# Fitting a nanobody to a Micrococcaceae DAC domain protein

Exposed leucines need a hydrophobic cover, while charged side chains and backbone groups need polar partners to replace the water they lose. The site studied here, on a DAC domain-containing protein from Micrococcaceae, posed both problems to a nanobody within one patch of loops and strands.

Target sequence: MLEEEATMRELLVVFQDGFDEANVTVTVNGKAVRRDVGISTNPLLGIASEVSVELPAKGAQVGVEVTNRGLKAITKVSGRPKSVLVSIEDGRLVMKEGTGREAVL

Starting nanobody: QLQLVESGGGLVQAGGSLRLSCTASGSVRLMGWFRQGPGKEREFVAYIRVGTGSTYYADSVKGRFTISRDNAKNTLYLQMNSLKSEDTAVYYCAAVGLENPFGRVWGKGTRVTVSS

The two are predicted to dock like this:
Amino acid sequence: MLEEEATMRELLVVFQDGFDEANVTVTVNGKAVRRDVGISTNPLLGIASEVSVELPAKGAQVGVEVTNRGLKAITKVSGRPKSVLVSIEDGRLVMKEGTGREAVL
Amino acid sequence: QLQLVESGGGLVQAGGSLRLSCTASGSVRLMGWFRQGPGKEREFVAYIRVGTGSTYYADSVKGRFTISRDNAKNTLYLQMNSLKSEDTAVYYCAAVGLENPFGRVWGKGTRVTVSS
Repeated sequence: MLEEEATMRELLVVFQDGFDEANVTVTVNGKAVRRDVGISTNPLLGIASEVSVELPAKGAQVGVEVTNRGLKAITKVSGRPKSVLVSIEDGRLVMKEGTGREAVL
Repeated sequence: QLQLVESGGGLVQAGGSLRLSCTASGSVRLMGWFRQGPGKEREFVAYIRVGTGSTYYADSVKGRFTISRDNAKNTLYLQMNSLKSEDTAVYYCAAVGLENPFGRVWGKGTRVTVSS
């Protein structure tokens, strides 16, 4: 019963397109777990930043906030995906499941 | 190995148009154009993310250039309109391959000269 609460896994959060001097916060089940400041998309790679976070192995609500632009998005991440891809498209945060092969850093 | 072959460069009068092409030999997840003018550093022009089709442009070319891709032909295009003398450069196609995320692959470049 309580053993499932101790089981954690890693998720790679990849900030890809549309970032320009952005300050980002990643939340897991509403708790801030990672920050990165002043990230900008490198057009050579199409990536602004990569961060690893921990979440329950069975899944969690993963949120991203761009604090200096007032953008937020939340998605449920199940127990399977190894990565989540985050971009700004048309002024909105977009979150998608990745393949786990996106890391370049 | 992923290879990129550009074409479509040439001489054009200011205000004119050109269309550049770049064909990739393998699967890619990001394709784009960079350029290097005489005595200048290579600079970003535009890229497209394969899959989503999302496009991004340098401020200097917004509204004048359009990047697009033909997925069936694995070919990237750059439609360049309202050309200016400062657009004179060697234009390089660049891509990130699907299987190897750590490096950008470059084409040999195609020269664009904009005359007054």

Every structure and effect described here was computed, not measured. Residues are numbered sequentially along each chain, without an antibody numbering scheme.

At the start, the binder's Leu30, Phe34, Phe44, Arg104 and Trp106 covered the target's Pro43 to Gly46 stretch, while its Tyr47, Arg49 and Tyr56 surrounded target Asp17. A script chose the changes. Each variant was built on the baseline, the best design so far, and its changes were kept only if it became the new baseline.

## Threonine 52 to serine, arginine 104 to isoleucine

This pair was predicted to weaken binding. Binder Arg104 had rested against target Leu44, and binder Thr52 had grazed target Lys96. The variant could not be placed reliably on the target, which left the role of each change unclear.

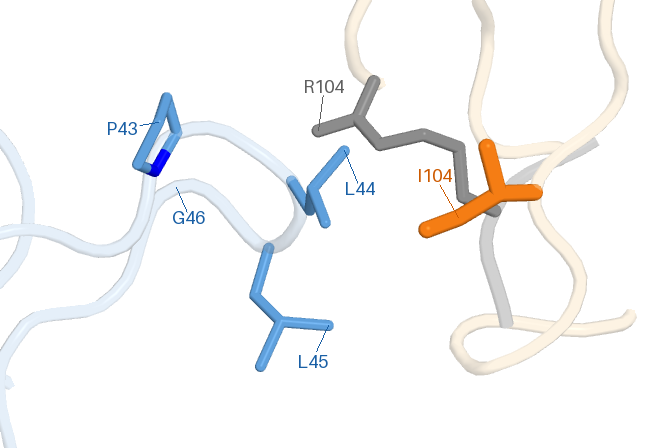
Arginine 104 to isoleucine, with the old side chain gray, the new one orange and target Pro43 to Gly46 blue. Only one of the repeated predictions is pictured each time, with dashes for its possible hydrogen bonds; some don't hold up in repeat predictions, and the text doesn't count them.

## Threonine 52 to serine, glycine 103 to glutamate

The modelled interaction got stronger, and this variant became the baseline. Binder Ser52 grazed target Lys96 as threonine had, and position 103 made no steady contact before or after. Binder Arg104 shifted from target Leu44 to Leu45, but the contacts offered no clear explanation for the gain.

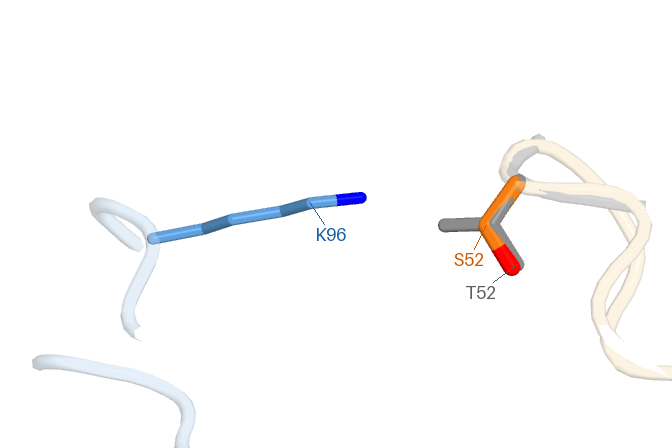
Threonine 52 to serine, beside target Lys96.

## Leucine 30 to isoleucine, valine 96 to threonine, glutamate 99 to aspartate

This variant was predicted to bind worse. Binder Thr96 gained a hydrogen bond to the backbone of target Leu44, but Ile30 only skimmed target Pro43 to Gly46, where leucine had packed against Leu45. Binder Asp99 also lost a faint contact with target Arg101. Looser packing may have outweighed the new bond.

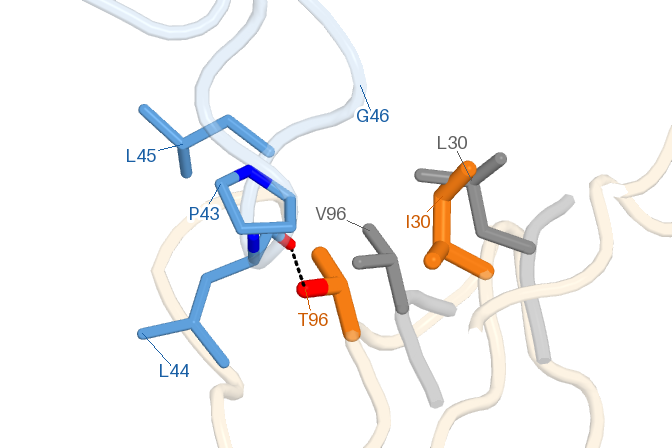
Leucine 30 to isoleucine and valine 96 to threonine, with target Pro43 to Gly46.

## Leucine 30 to serine, tyrosine 47 to aspartate, tyrosine 56 to phenylalanine

Predicted binding fell sharply, and no reliable pose emerged. Binder Leu30 had covered target Leu45, and both tyrosines had lain against target Asp17, with Tyr47 hydrogen bonding to it. An aspartate there could repel Asp17, though the three changes were not separated.

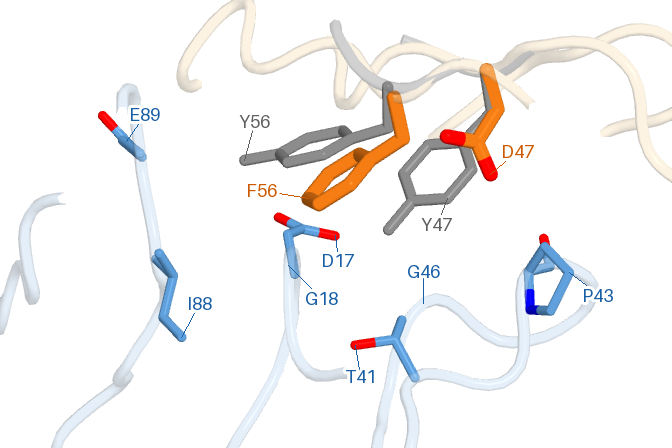
Tyrosine 47 to aspartate and tyrosine 56 to phenylalanine, overlaid on the earlier pose near target Asp17, Gly18 and Pro43.

## Arginine 49 to histidine, serine 54 to histidine, tyrosine 56 to asparagine

Together these were predicted to be very damaging. Binder Arg49 had formed a salt bridge with target Asp17 and a hydrogen bond to the Gly46 backbone. Binder Ser54 had bonded to target Glu89, and Tyr56 had covered target Asp17 and Gly18. Disturbing all three probably explained why the placement became uncertain.

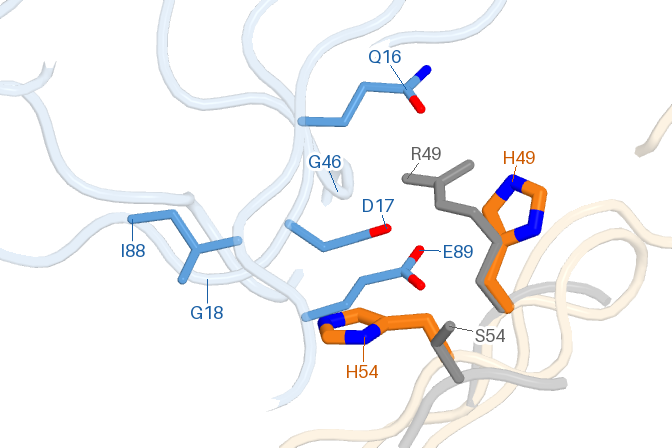
Arginine 49 and serine 54 to histidine, overlaid on the earlier pose near target Asp17, Gly46 and Glu89.

## Valine 28 to alanine, phenylalanine 102 to asparagine, arginine 104 to valine

These changes were predicted to strengthen binding, and all three entered the baseline. The binder's new Val104 packed against target Leu44, a plausible hydrophobic match, whereas arginine had lain on Leu45. Binder Asn102 only brushed target Leu45 and Val104, giving up phenylalanine's packing on the latter, and position 28 still had no steady contact. Binder Leu30 and Arg49 gained packing on target Gly46 and Gln16, respectively. No single change could be credited.

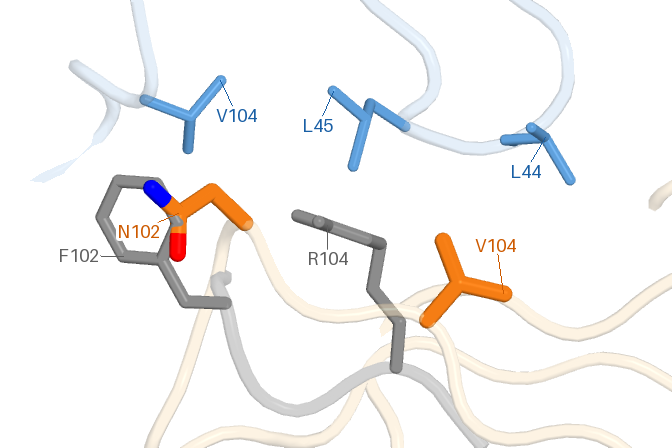
Arginine 104 to valine and phenylalanine 102 to asparagine, with target Leu44, Leu45 and Val104.

## Arginine 49 to threonine, serine 54 to asparagine

The modelled interaction got much weaker, with no dependable pose. Binder Ser54 had only grazed target Glu89 in this baseline, whereas Arg49 had reached target Gln16, Asp17 and Gly46. A short, neutral threonine was unlikely to replace that network.

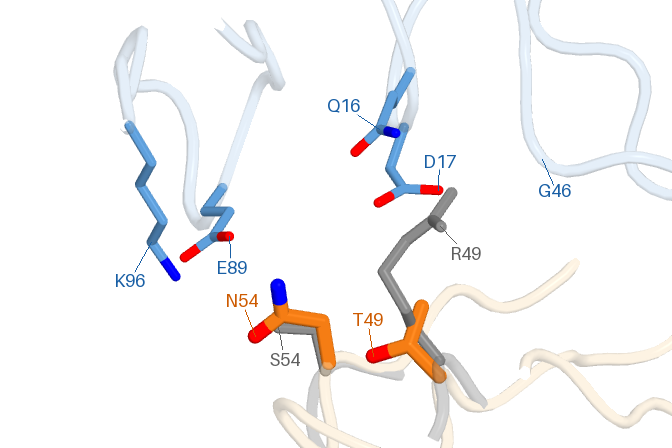
Arginine 49 to threonine and serine 54 to asparagine, overlaid on the earlier pose near target Asp17, Gly46 and Glu89.

## Glycine 51 to leucine

This single change was predicted to weaken binding. Neither residue made steady contact with the target, but binder Leu30 lost its packing against target Gly46. Glycine permits backbone shapes that other residues resist, so the effect may have been indirect.

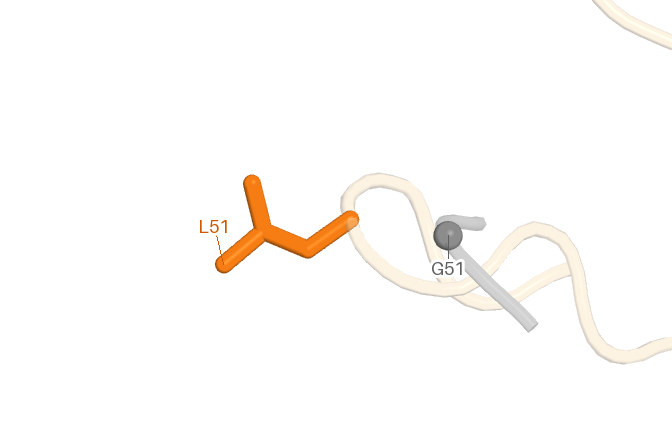
Glycine 51 to leucine, with no target residue close enough to draw.

## Valine 96 to tryptophan

The variant was predicted to bind far worse. Binder Val96 had lightly touched target Leu44 and Leu45, and with tryptophan the complex could not be modelled confidently. The large ring may have crowded the interface.

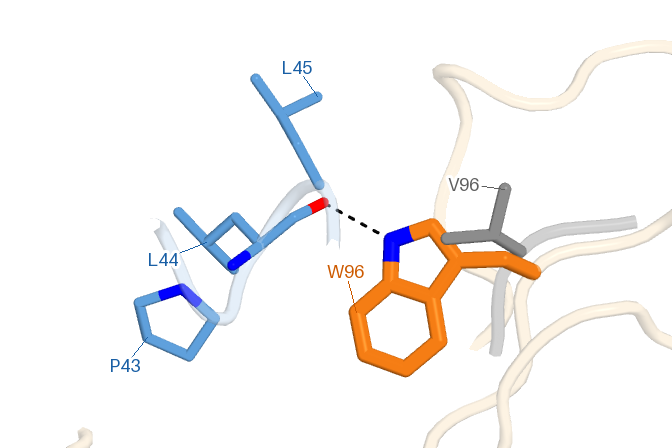
Valine 96 to tryptophan, with target Pro43, Leu44 and Leu45.

## Tyrosine 47 to leucine

On its own, this change was predicted to be severely damaging and left the pose uncertain. Binder Tyr47 had hydrogen bonded to target Asp17 while packing against Asp17, Thr41 and Pro43. Leucine offered neither the hydroxyl nor the flat ring, which together seemed to suit this partly polar surface.

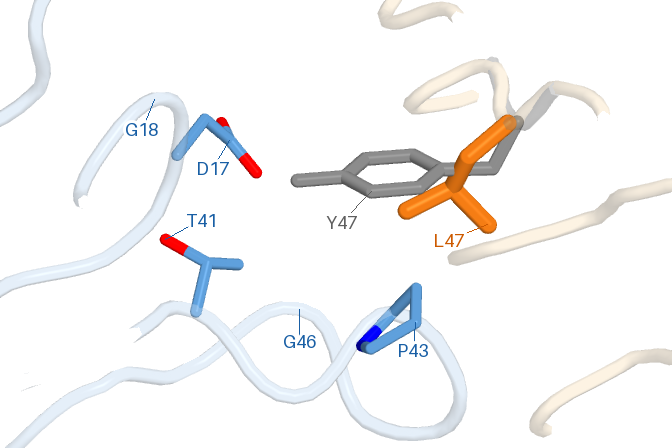
Tyrosine 47 to leucine, overlaid on the earlier pose near target Asp17, Thr41 and Pro43.

## Valine 96 to isoleucine

Predicted binding weakened greatly, and no trustworthy pose remained. Isoleucine added just one carbon where valine had brushed target Leu44 and Leu45. Taken with the tryptophan result, this suggested that light contact did not mean spare room.

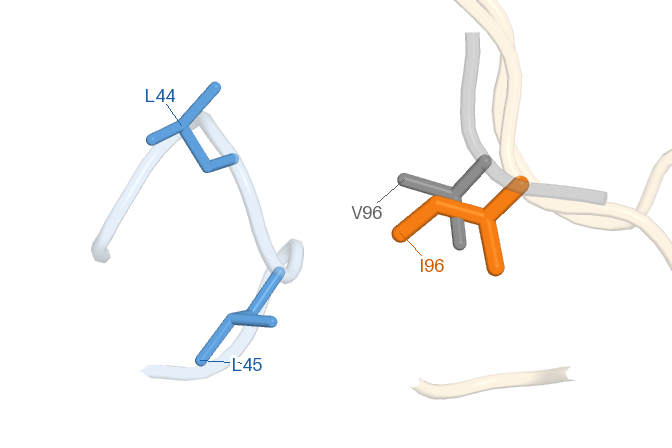
Valine 96 to isoleucine, with target Leu44 and Leu45.

## Proline 101 to histidine, valine 104 to aspartate

This pair made the modelled interaction far weaker and its geometry uncertain. Binder Pro101 had rested on target Val104, and the binder's own Val104 on target Leu44. Pressing a carboxylate against leucine was probably costly, although histidine may have contributed.

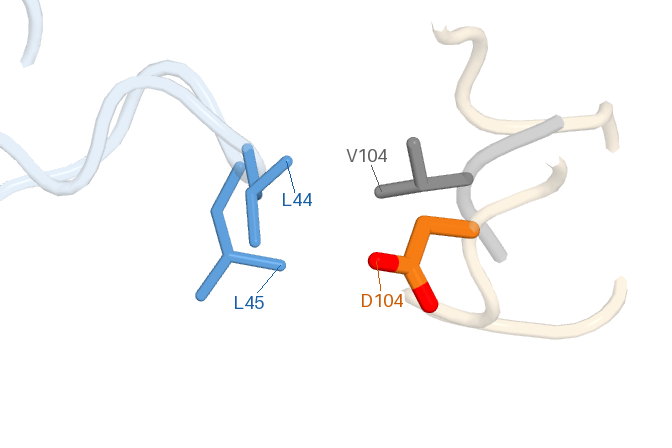
Valine 104 to aspartate, with target Leu44 and Leu45.

## Tyrosine 47 to isoleucine, arginine 49 to lysine, asparagine 102 to phenylalanine

The combination was predicted to bind much worse and could not be placed reliably. Binder Asn102 had made only light contacts, and earlier baselines had accommodated phenylalanine there. The likelier cause was replacing Tyr47 and Arg49, both polar partners of target Asp17.

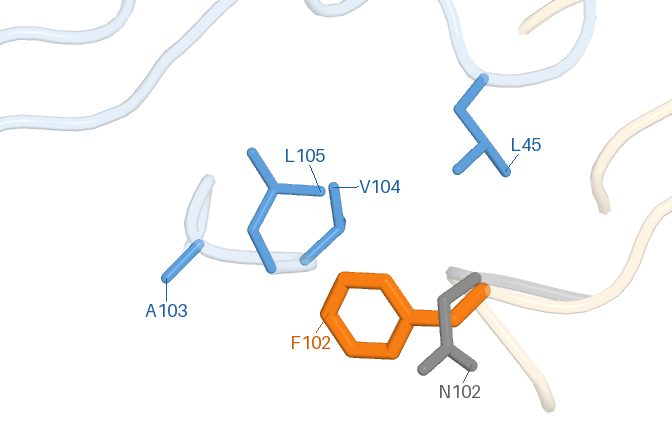
Asparagine 102 to phenylalanine, overlaid on the earlier pose near target Leu45 and Val104.

## Tyrosine 47 to leucine, arginine 49 to lysine

A large loss of predicted binding followed, again without a reliable pose. Lysine kept the charge but lacked the branched head with which arginine could link target Asp17 and Gly46. Its own cost remained unknown, since the leucine change had been very damaging alone.

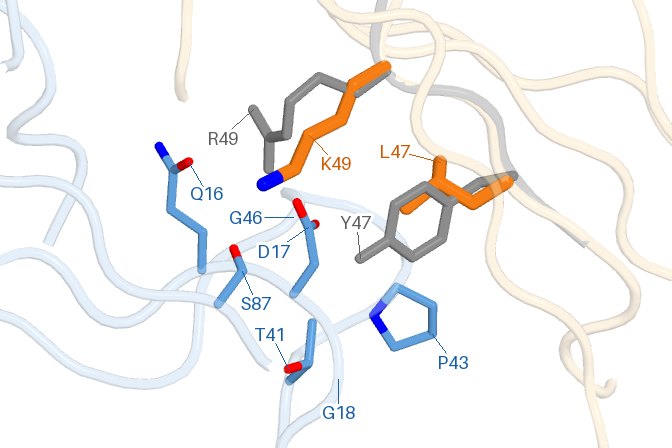
Tyrosine 47 to leucine and arginine 49 to lysine, overlaid on the earlier pose near target Asp17, Pro43 and Gly46.

## Proline 101 to serine

This change was predicted to be advantageous and joined the baseline. Serine gave up proline's packing against target Val104 and merely brushed Ala103. Elsewhere, however, binder Glu99 gained a salt bridge with target Arg101, binder Asn102 packed against target Leu45, and binder Ser54 hydrogen bonded to target Glu89. Removing proline's rigid ring may have let the loop settle more favorably.

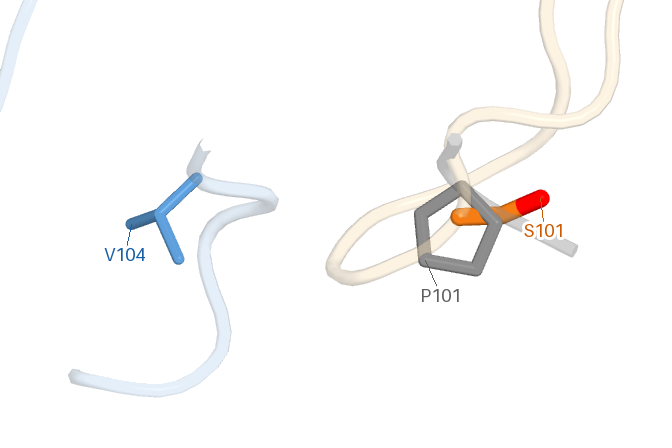
Proline 101 to serine, beside target Val104.

## Glutamate 99 to serine, asparagine 100 to glycine, serine 101 to glycine

The modelled interaction weakened sharply. Target Arg101 lost both its salt bridge with binder Glu99 and its backbone hydrogen bond with binder Asn100. Binder Gly101 only grazed target Val104, whose backbone lost a hydrogen bond with binder Asn102. Beyond the missing charge, two adjacent glycines may have left the loop too flexible.

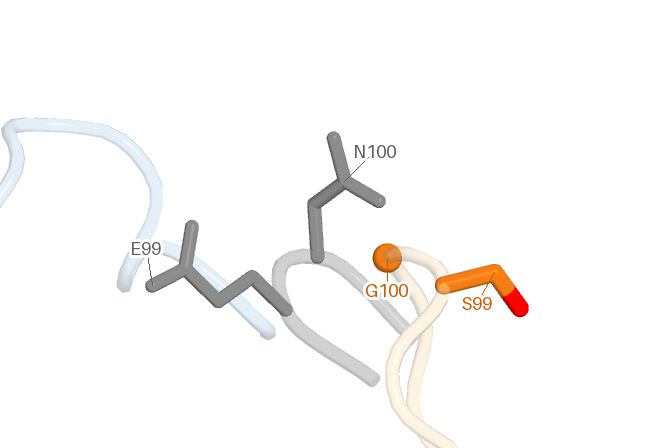
Glutamate 99 to serine and asparagine 100 to glycine, with the old binder overlaid on the new pose and no target residue close enough to draw.

## Arginine 29 to lysine, leucine 30 to isoleucine, tyrosine 47 to asparagine

These changes were predicted to weaken binding greatly, leaving no convincing pose. Binder Arg29 had hydrogen bonded to the backbone of target Leu45, and Leu30 had covered target Leu45 and Gly46. Losing Tyr47's contacts with target Asp17 and Pro43 might alone have accounted for the result.

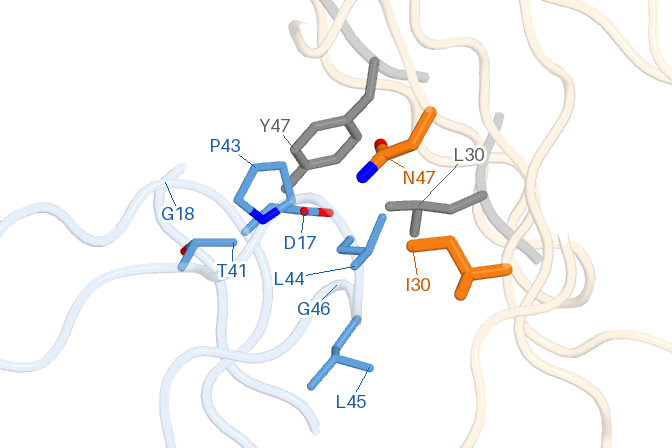
Tyrosine 47 to asparagine and leucine 30 to isoleucine, with target Asp17, Pro43, Leu45 and Gly46.

## Arginine 49 to glutamine, asparagine 100 to tryptophan

This variant was predicted to bind far worse, and its position was unresolved. Neutral glutamine could not preserve the salt bridge to target Asp17. Bulky tryptophan may also have disturbed the backbone bond between binder Asn100 and target Arg101.

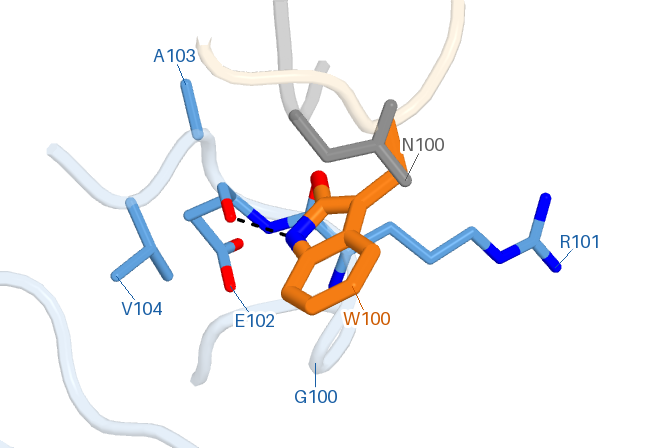
Asparagine 100 to tryptophan, with target Gly100 to Val104.

## Tyrosine 56 to glutamine, glutamate 99 to tyrosine

The pair was predicted to be highly damaging. Binder Gln56 only skimmed target Asp17, Gly18 and Ile88, while binder Tyr99 replaced the salt bridge to target Arg101 with a glancing contact. Binder Asn102 also lost its bond to target Val104. New packing of binder Tyr47 against target Gly46 apparently did not compensate.

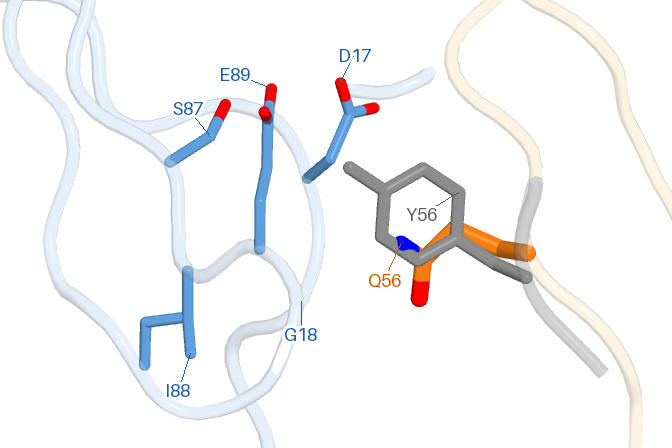
Tyrosine 56 to glutamine, with target Asp17, Gly18 and Ile88.

## The final design and what this target wants

The best design was the baseline reached with proline 101 to serine. It also carried valine 28 to alanine, threonine 52 to serine, phenylalanine 102 to asparagine, glycine 103 to glutamate and arginine 104 to valine. It was predicted to bind far better than the starting nanobody, with a confidently modelled interface.

Final nanobody: QLQLVESGGGLVQAGGSLRLSCTASGSARLMGWFRQGPGKEREFVAYIRVGSGSTYYADSVKGRFTISRDNAKNTLYLQMNSLKSEDTAVYYCAAVGLENSNEVVWGKGTRVTVSS

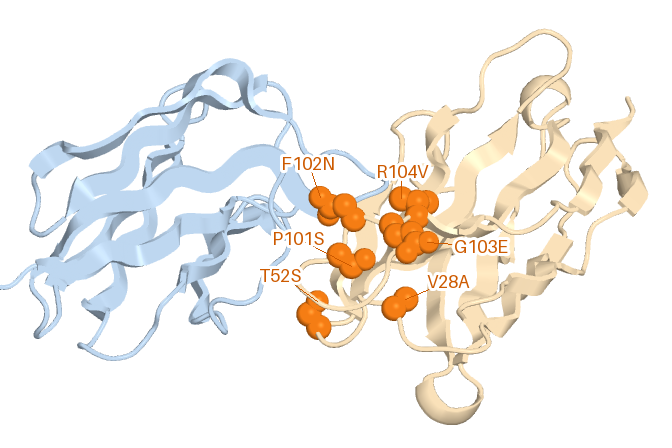
The final complex, with the target pale blue, the binder pale orange and side chains that differ from the start as orange spheres.

The predictions favored surrounding target Asp17 with a hydrogen-bonding tyrosine at binder position 47, an arginine at 49 and an aromatic ring at 56. The evidence was most direct for Tyr47, the only one of these changed alone. Over target Pro43 to Gly46, they favored a hydrophobic cover of binder Leu30, Val104 and the never-varied Phe34, Phe44 and Trp106, with Arg29 bonding to the target backbone. Along target Arg101 to Val104, the preferred binder loop had an acidic Glu99, serine rather than proline at 101, and hydrogen bonds to the target backbone from Asn100 and Asn102.

The predictions disfavored enlarging binder Val96 or putting leucine in place of Gly51, even though these positions made little or no contact. Less directly, the combined changes argued against acidic side chains facing target Asp17 or Leu44, and against stripping binder positions 99 to 101 down to serine and glycine.